Client: My target is an antibiotic biosynthesis monooxygenase from Acidobacteriota: MCKKDTTQLVCIAEFFALNGKEQELLAVLHSLMGPTHKEPGCLRYELNQDCDDPRRITFVEKWKDRDAFDQHCATSYIKNFFDHVRPTFVERFEVKLYWEVLS

My starting binder is this nanobody: DVQLVESGGGLVQPGGSLRLSCAYSGSTYRVYSVDWYRQAPGKERELVAGIKEGGTNYADSTNYADSVKGRFTISRDSAKNTVYLQMNSLKPEDTAVYYCNAELRGEHVRGFYWGQGTQVTVSS

Computed backbone of the complex, before any changes:
Amino acid sequence: MCKKDTTQLVCIAEFFALNGKEQELLAVLHSLMGPTHKEPGCLRYELNQDCDDPRRITFVEKWKDRDAFDQHCATSYIKNFFDHVRPTFVERFEVKLYWEVLS
Amino acid sequence: DVQLVESGGGLVQPGGSLRLSCAYSGSTYRVYSVDWYRQAPGKERELVAGIKEGGTNYADSTNYADSVKGRFTISRDSAKNTVYLQMNSLKPEDTAVYYCNAELRGEHVRGFYWGQGTQVTVSS
Repeated sequence: MCKKDTTQLVCIAEFFALNGKEQELLAVLHSLMGPTHKEPGCLRYELNQDCDDPRRITFVEKWKDRDAFDQHCATSYIKNFFDHVRPTFVERFEVKLYWEVLS
Repeated sequence: DVQLVESGGGLVQPGGSLRLSCAYSGSTYRVYSVDWYRQAPGKERELVAGIKEGGTNYADSTNYADSVKGRFTISRDSAKNTVYLQMNSLKPEDTAVYYCNAELRGEHVRGFYWGQGTQVTVSS
């Protein structure tokens, strides 16, 4: 079976906070964890802060498949974050998708 | 890396016009949308106008804040990788730093990026 067809999806979402907004961004991002963990396709959703630069914050995510990730992006709380909340707290954002390489 | 550079700001009298440019470069991914925001001293950034790609053979869609409708026009020149904000009938309350924000999309990437801003001052 082709790895791409059945492989779980790993996502690394990187936020760089606007200067002085690090704690507020962390709080807002933390608030996304509860609803996200209830999504049937969510396998991992971990919030992290860079050990050296408090403005650099990541989610390390794993999804059952691409459809689960797409459904997550379409939820009201994720859409609300990106449409209405992000401009206040985030200088830069990028998410990149990966196929998990299994041992 | 994605770079966004705003230009075209300046000092203008009430009733005057300016055209702002947001030039984007360094991206191998599709620019899905560009929004213009503005920020006056002591205030939060507010959305002014946005333009989203319309897809193959469809016109781009645009939106405007109520305070600028009929006076500002957003447009895109994809060949030049530039979005314009034509600002007519300028008022003192339009004074702000204007920022562009771009959303980039690819099959396995999505990102949002700010430019560094351009000052617009409307004063007699």

How does it sit?

Consultant: The structures are modeled, so every contact and binding effect here is predicted rather than measured. Numbering is sequential along each chain. The binder's CDR3 runs alongside a target strand, with His108, Arg110 and Phe112 pairing backbone to backbone with target Leu97, Val95 and Phe93. Phe112 also leans on target Phe93 and the helical Phe82 and Arg86. Binder Asn101 and Tyr113 hydrogen-bond to target Arg86 and Glu94 respectively, while framework Tyr37 and Trp114 cover target Pro87.

Client: What about tyrosine 29 to glutamate in CDR1, with histidine 108 to tyrosine and tyrosine 113 to lysine?

Consultant: Computed binding goes down sharply. No reliable pose emerges, so the fate of the contacts with target Leu97 and Glu94 is unknown.

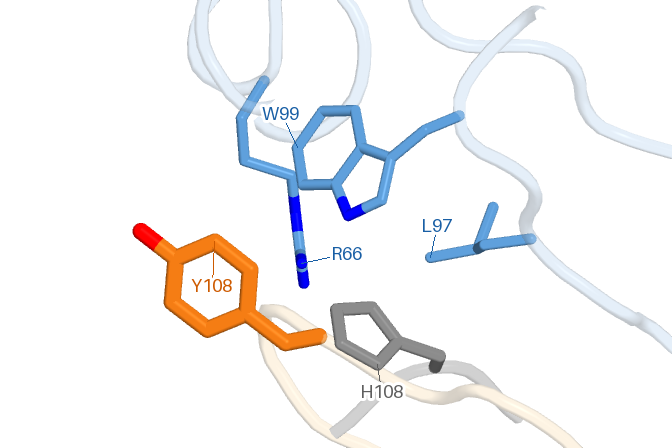
Histidine 108 to tyrosine near target Arg66, Leu97 and Trp99, with the old side chain gray, the new orange and target residues blue. Only one of the repeated predictions is pictured each time, with dashes for its possible hydrogen bonds; some don't hold up in repeat predictions, and the text doesn't count them.

Client: And asparagine 101 to leucine, glutamate 107 to glycine and phenylalanine 112 to glycine, all in CDR3?

Consultant: Computed binding is about level, so the incumbent stays. Leu101 trades a hydrogen bond for packing against target Arg86 and Pro87, and Gly107 releases target Arg66. Gly112 retains only its backbone bond, suggesting the ring is dispensable, unless another substitution compensates.

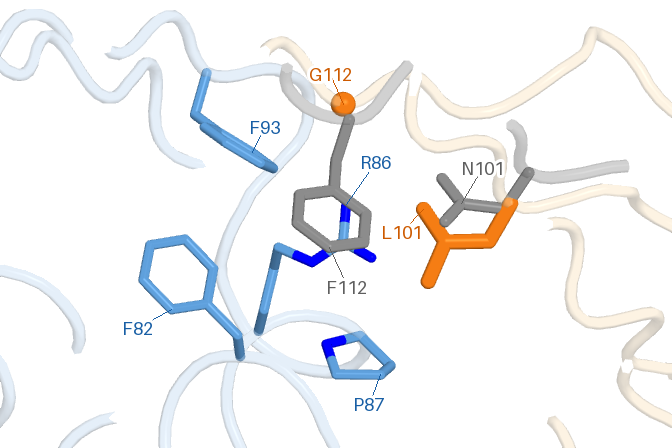
Phenylalanine 112 to glycine and asparagine 101 to leucine, near target Phe82, Arg86, Pro87 and Phe93.

Client: Arginine 110 to glutamate with glycine 111 to lysine?

Consultant: That variant is far less likely to bind, by the model. Both positions line the paired strand, but without a dependable pose the cause is unclear.

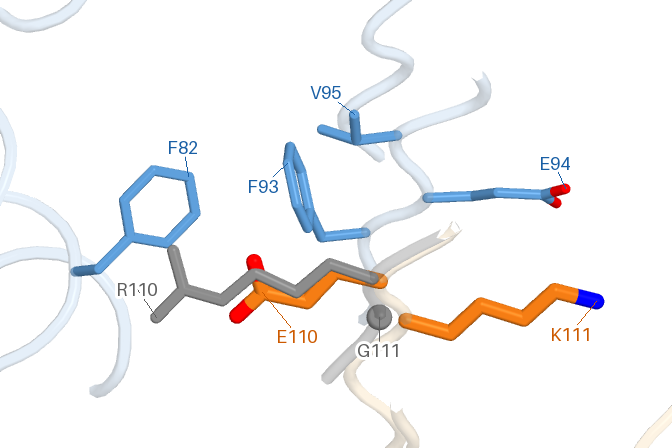
Arginine 110 to glutamate and glycine 111 to lysine, near target Phe93, Glu94 and Val95.

Client: Asparagine 101 to phenylalanine with phenylalanine 112 to tyrosine?

Consultant: It is predicted to bind much worse, with no convincing placement. Both original residues touch target Arg86, so crowding there is one possibility.

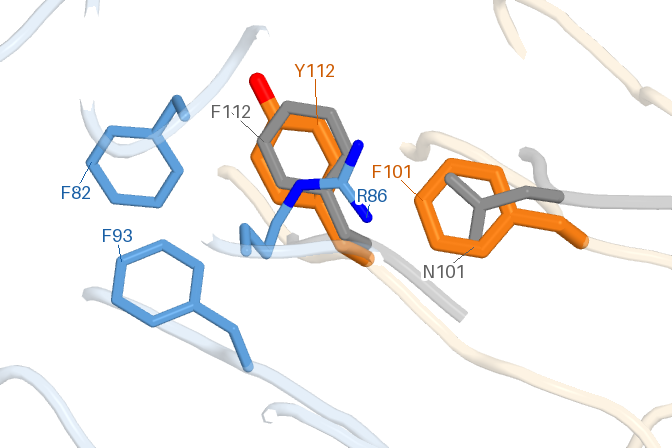
Phenylalanine 112 to tyrosine and asparagine 101 to phenylalanine, near target Phe82, Arg86 and Phe93.

Client: How about arginine 110 to leucine, glycine 111 to tyrosine and phenylalanine 112 to tryptophan?

Consultant: This underperforms badly in silico. Backbone pairing survives, Leu110 meets target Phe93, and Trp112 exchanges target Phe82 for Val90. Tyr111 replaces Tyr113 in bonding to target Glu94. These contacts do not explain so large a drop.

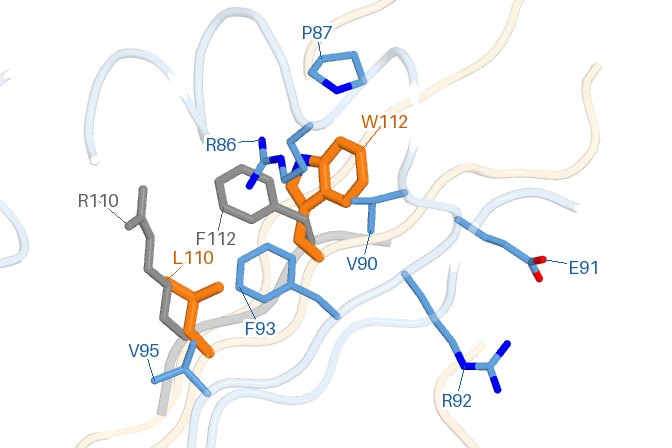
Phenylalanine 112 to tryptophan and arginine 110 to leucine, near target Arg86, Val90, Phe93 and Val95.

Client: Glutamate 107 to aspartate, arginine 110 to tyrosine and glycine 111 to threonine?

Consultant: Computed binding goes down steeply. Tyr110 bonds to target Arg66 and Thr111 to the target Phe93 backbone, but Asp107 now only grazes Arg66. Binder Phe112 and Tyr113 also lose target Phe82 and Glu94, which may outweigh the gains.

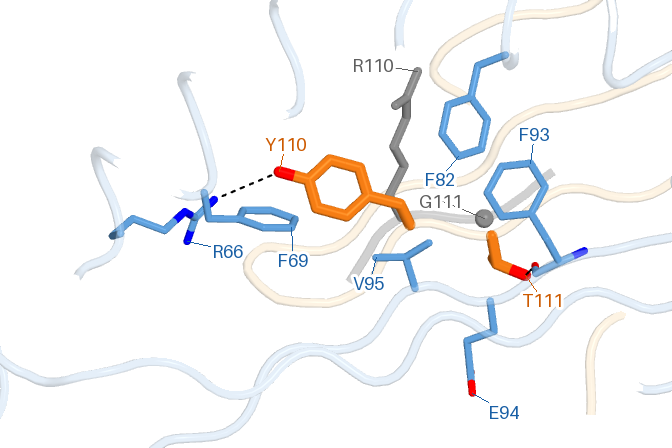
Arginine 110 to tyrosine and glycine 111 to threonine, near target Arg66, Phe93, Glu94 and Val95.

Client: Phenylalanine 112 to threonine?

Consultant: It is predicted to improve binding, and the variant becomes the incumbent. Thr112 gives up target Phe82 and Arg86 but stays paired with target Phe93, adding a side-chain hydrogen bond to its backbone. Binder Trp114 gains a bond to the target Glu91 backbone, although framework packing against target Pro87 and Asn101's bond disappear. Threonine is compact and favors strands, which probably suits this pairing.

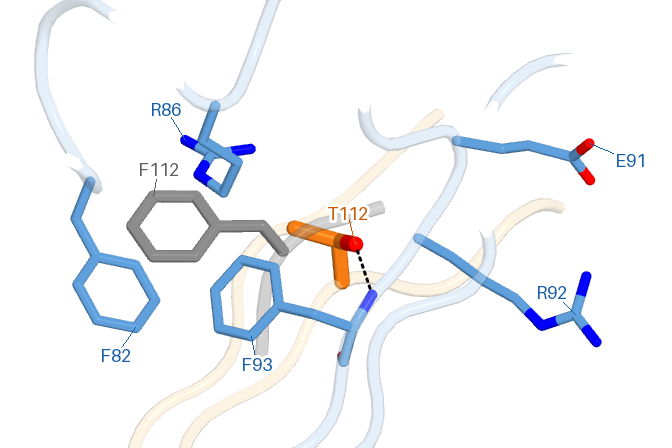
Phenylalanine 112 to threonine, near target Phe82, Arg86 and Phe93.

Client: Tyrosine 113 to histidine?

Consultant: Computed binding hardly moves, and the incumbent stands. His113 loses the hydrogen bond to target Glu94, which therefore seems to contribute little.

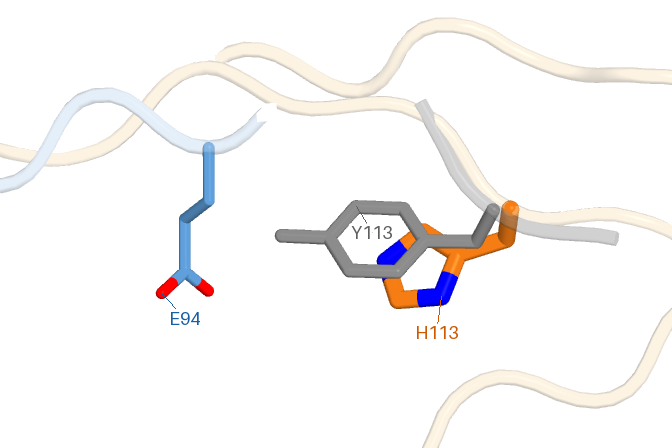
Tyrosine 113 to histidine, near target Glu94.

Client: What of valine 109 to leucine, arginine 110 to tryptophan and glycine 111 to asparagine?

Consultant: Computed binding goes up, and all three carry forward. Leu109 spans target Glu94 and now Lys96, while Asn111 rests against Glu94. Trp110 keeps the backbone bond and target Phe82, exchanging target Phe93 for Cys73. In CDR1, Tyr32 gains a hydrogen bond to target Asp83, and Asp35 a salt bridge to target Arg86. Better hydrophobic coverage plausibly helps, though no single substitution can take credit.

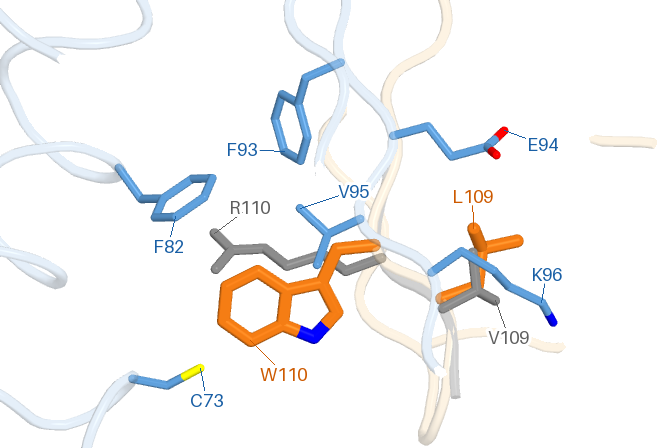
Arginine 110 to tryptophan and valine 109 to leucine, near target Cys73, Phe82, Glu94 and Lys96.

Client: Serine 33 to lysine in CDR1, with glutamate 107 to isoleucine and threonine 112 to arginine?

Consultant: Together they are predicted to impair binding severely, leaving no trustworthy pose. Losing threonine's bond to target Phe93 may contribute.

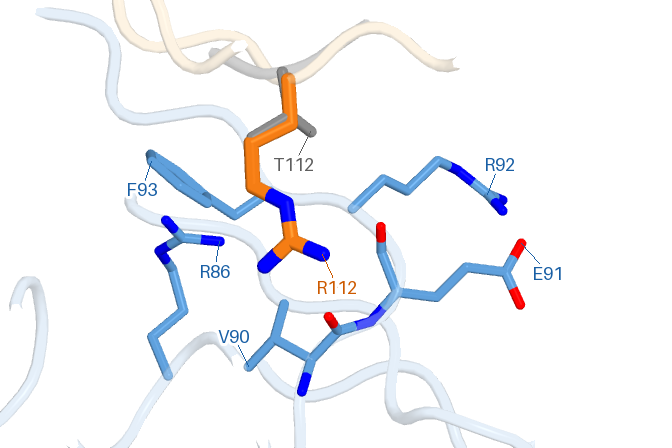
Threonine 112 to arginine, overlaid on the incumbent's pose near target Arg86, Arg92 and Phe93.

Client: Histidine 108 to tyrosine, asparagine 111 to tyrosine and threonine 112 to methionine?

Consultant: That is predicted to bind worse. Tyr108 adds target Trp99, and Tyr111 still touches target Glu94. Met112 reaches target Arg92 but lacks threonine's extra hydrogen bond, and binder Asp35 loses its salt bridge. The added packing apparently fails to compensate.

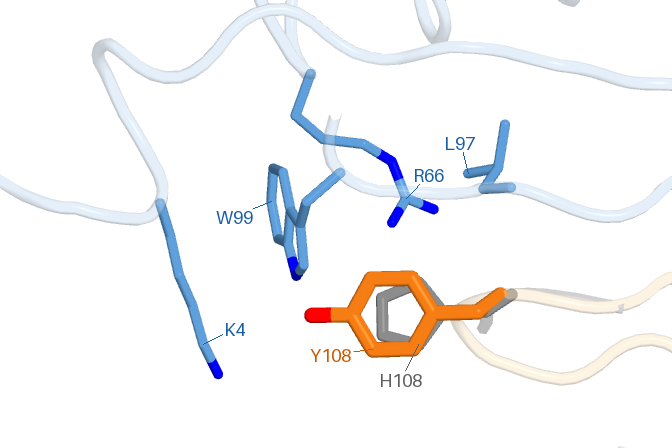
Histidine 108 to tyrosine, near target Leu97 and Trp99.

Client: Serine 33 to arginine, with glutamate 53 to phenylalanine in CDR2?

Consultant: This outperforms the incumbent in silico and replaces it. Where serine only brushes target Arg86, Arg33 hydrogen-bonds to the target Asp83 backbone, and binder Lys52 gains a salt bridge to Asp83. Trp110 adds packing against target Val95. These gains may offset Arg33's closeness to the positive Arg86 and the loss of binder Asp35's bridge. Phe53, like the glutamate, makes no lasting contact, so its role is unclear.

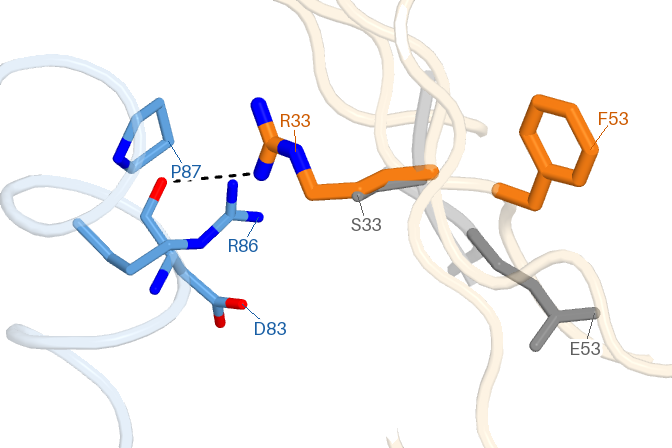
Serine 33 to arginine and glutamate 53 to phenylalanine, with target Asp83, Arg86 and Pro87.

Client: Lysine 52 to aspartate with tryptophan 110 to arginine?

Consultant: By the model, this variant is much less likely to bind. Asp52 turns the salt bridge with target Asp83 into a meeting of negative charges, and binder Tyr32 loses its bond there. Arg110 keeps backbone pairing but surrenders packing against target Cys73 and Val95. Either substitution could be responsible.

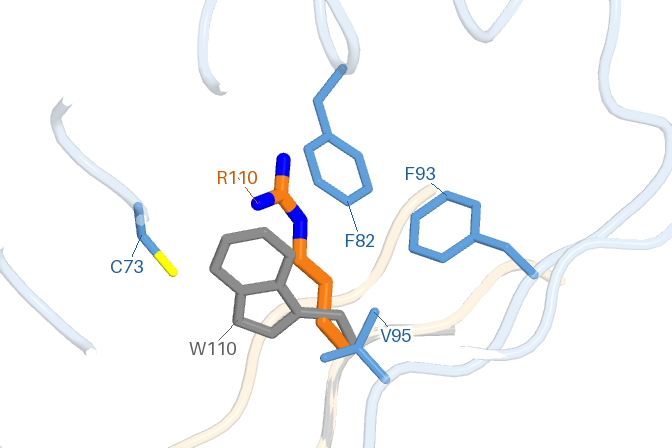
Tryptophan 110 to arginine, near target Cys73, Phe82, Phe93 and Val95.

Client: Tyrosine 32 to serine, aspartate 35 to histidine and threonine 112 to tyrosine?

Consultant: Computed binding goes far down, and the pose is uncertain. Removing side chains that bond to target Asp83 and Phe93 is a possible cause.

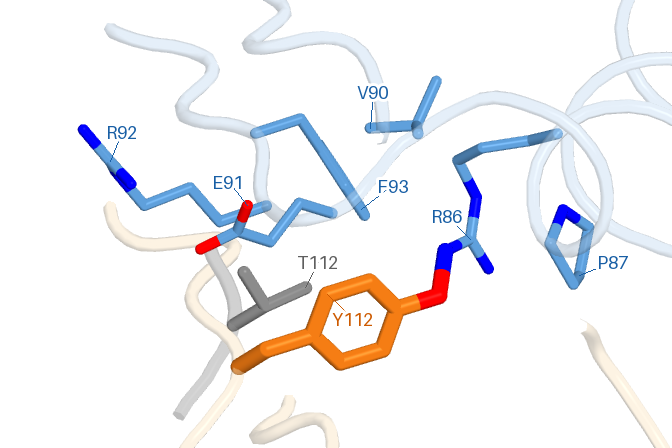
Threonine 112 to tyrosine, near target Arg86, Val90 and Phe93.

Client: Within CDR3, glutamate 103 to histidine, histidine 108 to tyrosine and threonine 112 to histidine?

Consultant: The variant greatly underperforms in silico, with no credible placement. Replacing Glu103 removes a salt bridge to target Arg86, which may compound the loss of Thr112.

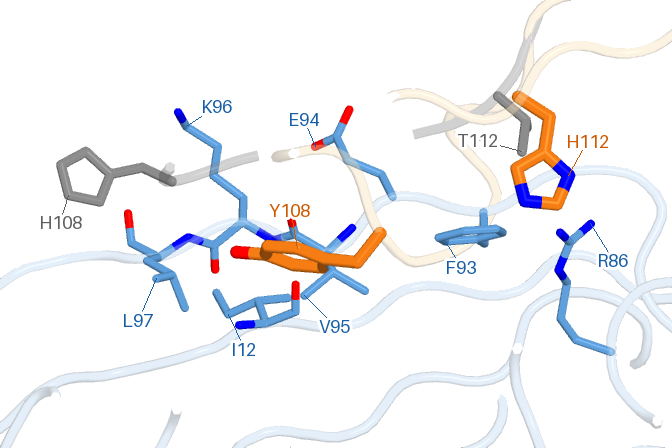
Histidine 108 to tyrosine and threonine 112 to histidine, overlaid on the incumbent's pose near target Arg86, Phe93 and Leu97.

Client: Leucine 109 to tyrosine with threonine 112 to tyrosine?

Consultant: It is predicted to bind far worse. Tyr109 hydrogen-bonds to target Glu94 and Tyr112 to target Arg86, but backbone pairing with target Phe93 vanishes, and framework Glu44 leaves target Asn19. Bulk at 112 may pry the strands apart.

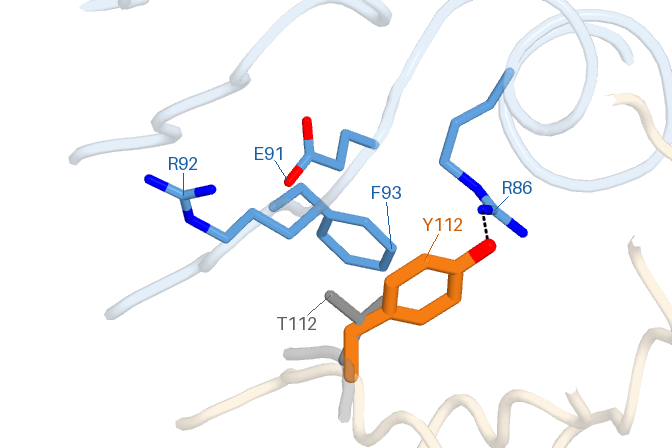
Threonine 112 to tyrosine, near target Arg86, Glu91 and Phe93.

Client: Which design is best overall?

Consultant: The incumbent carrying Arg33, Phe53, Leu109, Trp110, Asn111 and Thr112, predicted to bind far better than the start, with a confidently modeled interface: DVQLVESGGGLVQPGGSLRLSCAYSGSTYRVYRVDWYRQAPGKERELVAGIKFGGTNYADSTNYADSVKGRFTISRDSAKNTVYLQMNSLKPEDTAVYYCNAELRGEHLWNTYWGQGTQVTVSS

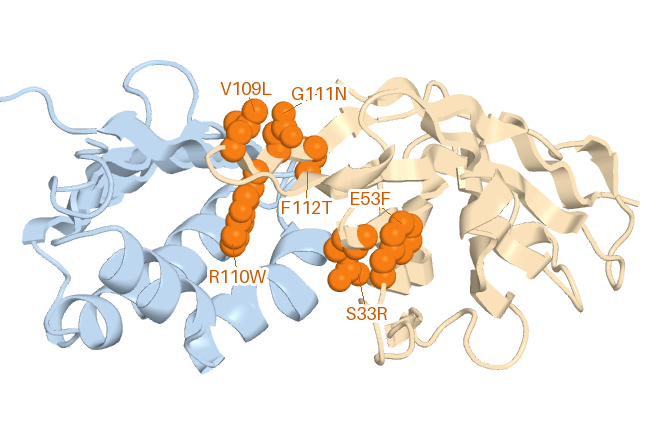
The final complex, target pale blue and binder pale orange, with substituted side chains as orange spheres.

Client: What does this target want from a binder?

Consultant: The predictions favor backbone pairing from binder positions 108, 110 and 112 to target Leu97, Val95 and Phe93. Small, hydrogen-bonding threonine at 112 is the only gain shown in isolation. In combination, they favor aliphatic Leu109, small polar Asn111 and a broad aromatic Trp110 against target Cys73 and Phe82. Target Asp83 suits the donors and positive charges of binder Tyr32, Arg33 and Lys52, while target Arg86 pairs with acidic binder Glu103.

They argue against negative charge beside target Asp83 and large side chains at binder 112, though most of that evidence comes from combined substitutions. Extra side-chain contacts appear a poor trade for backbone pairing.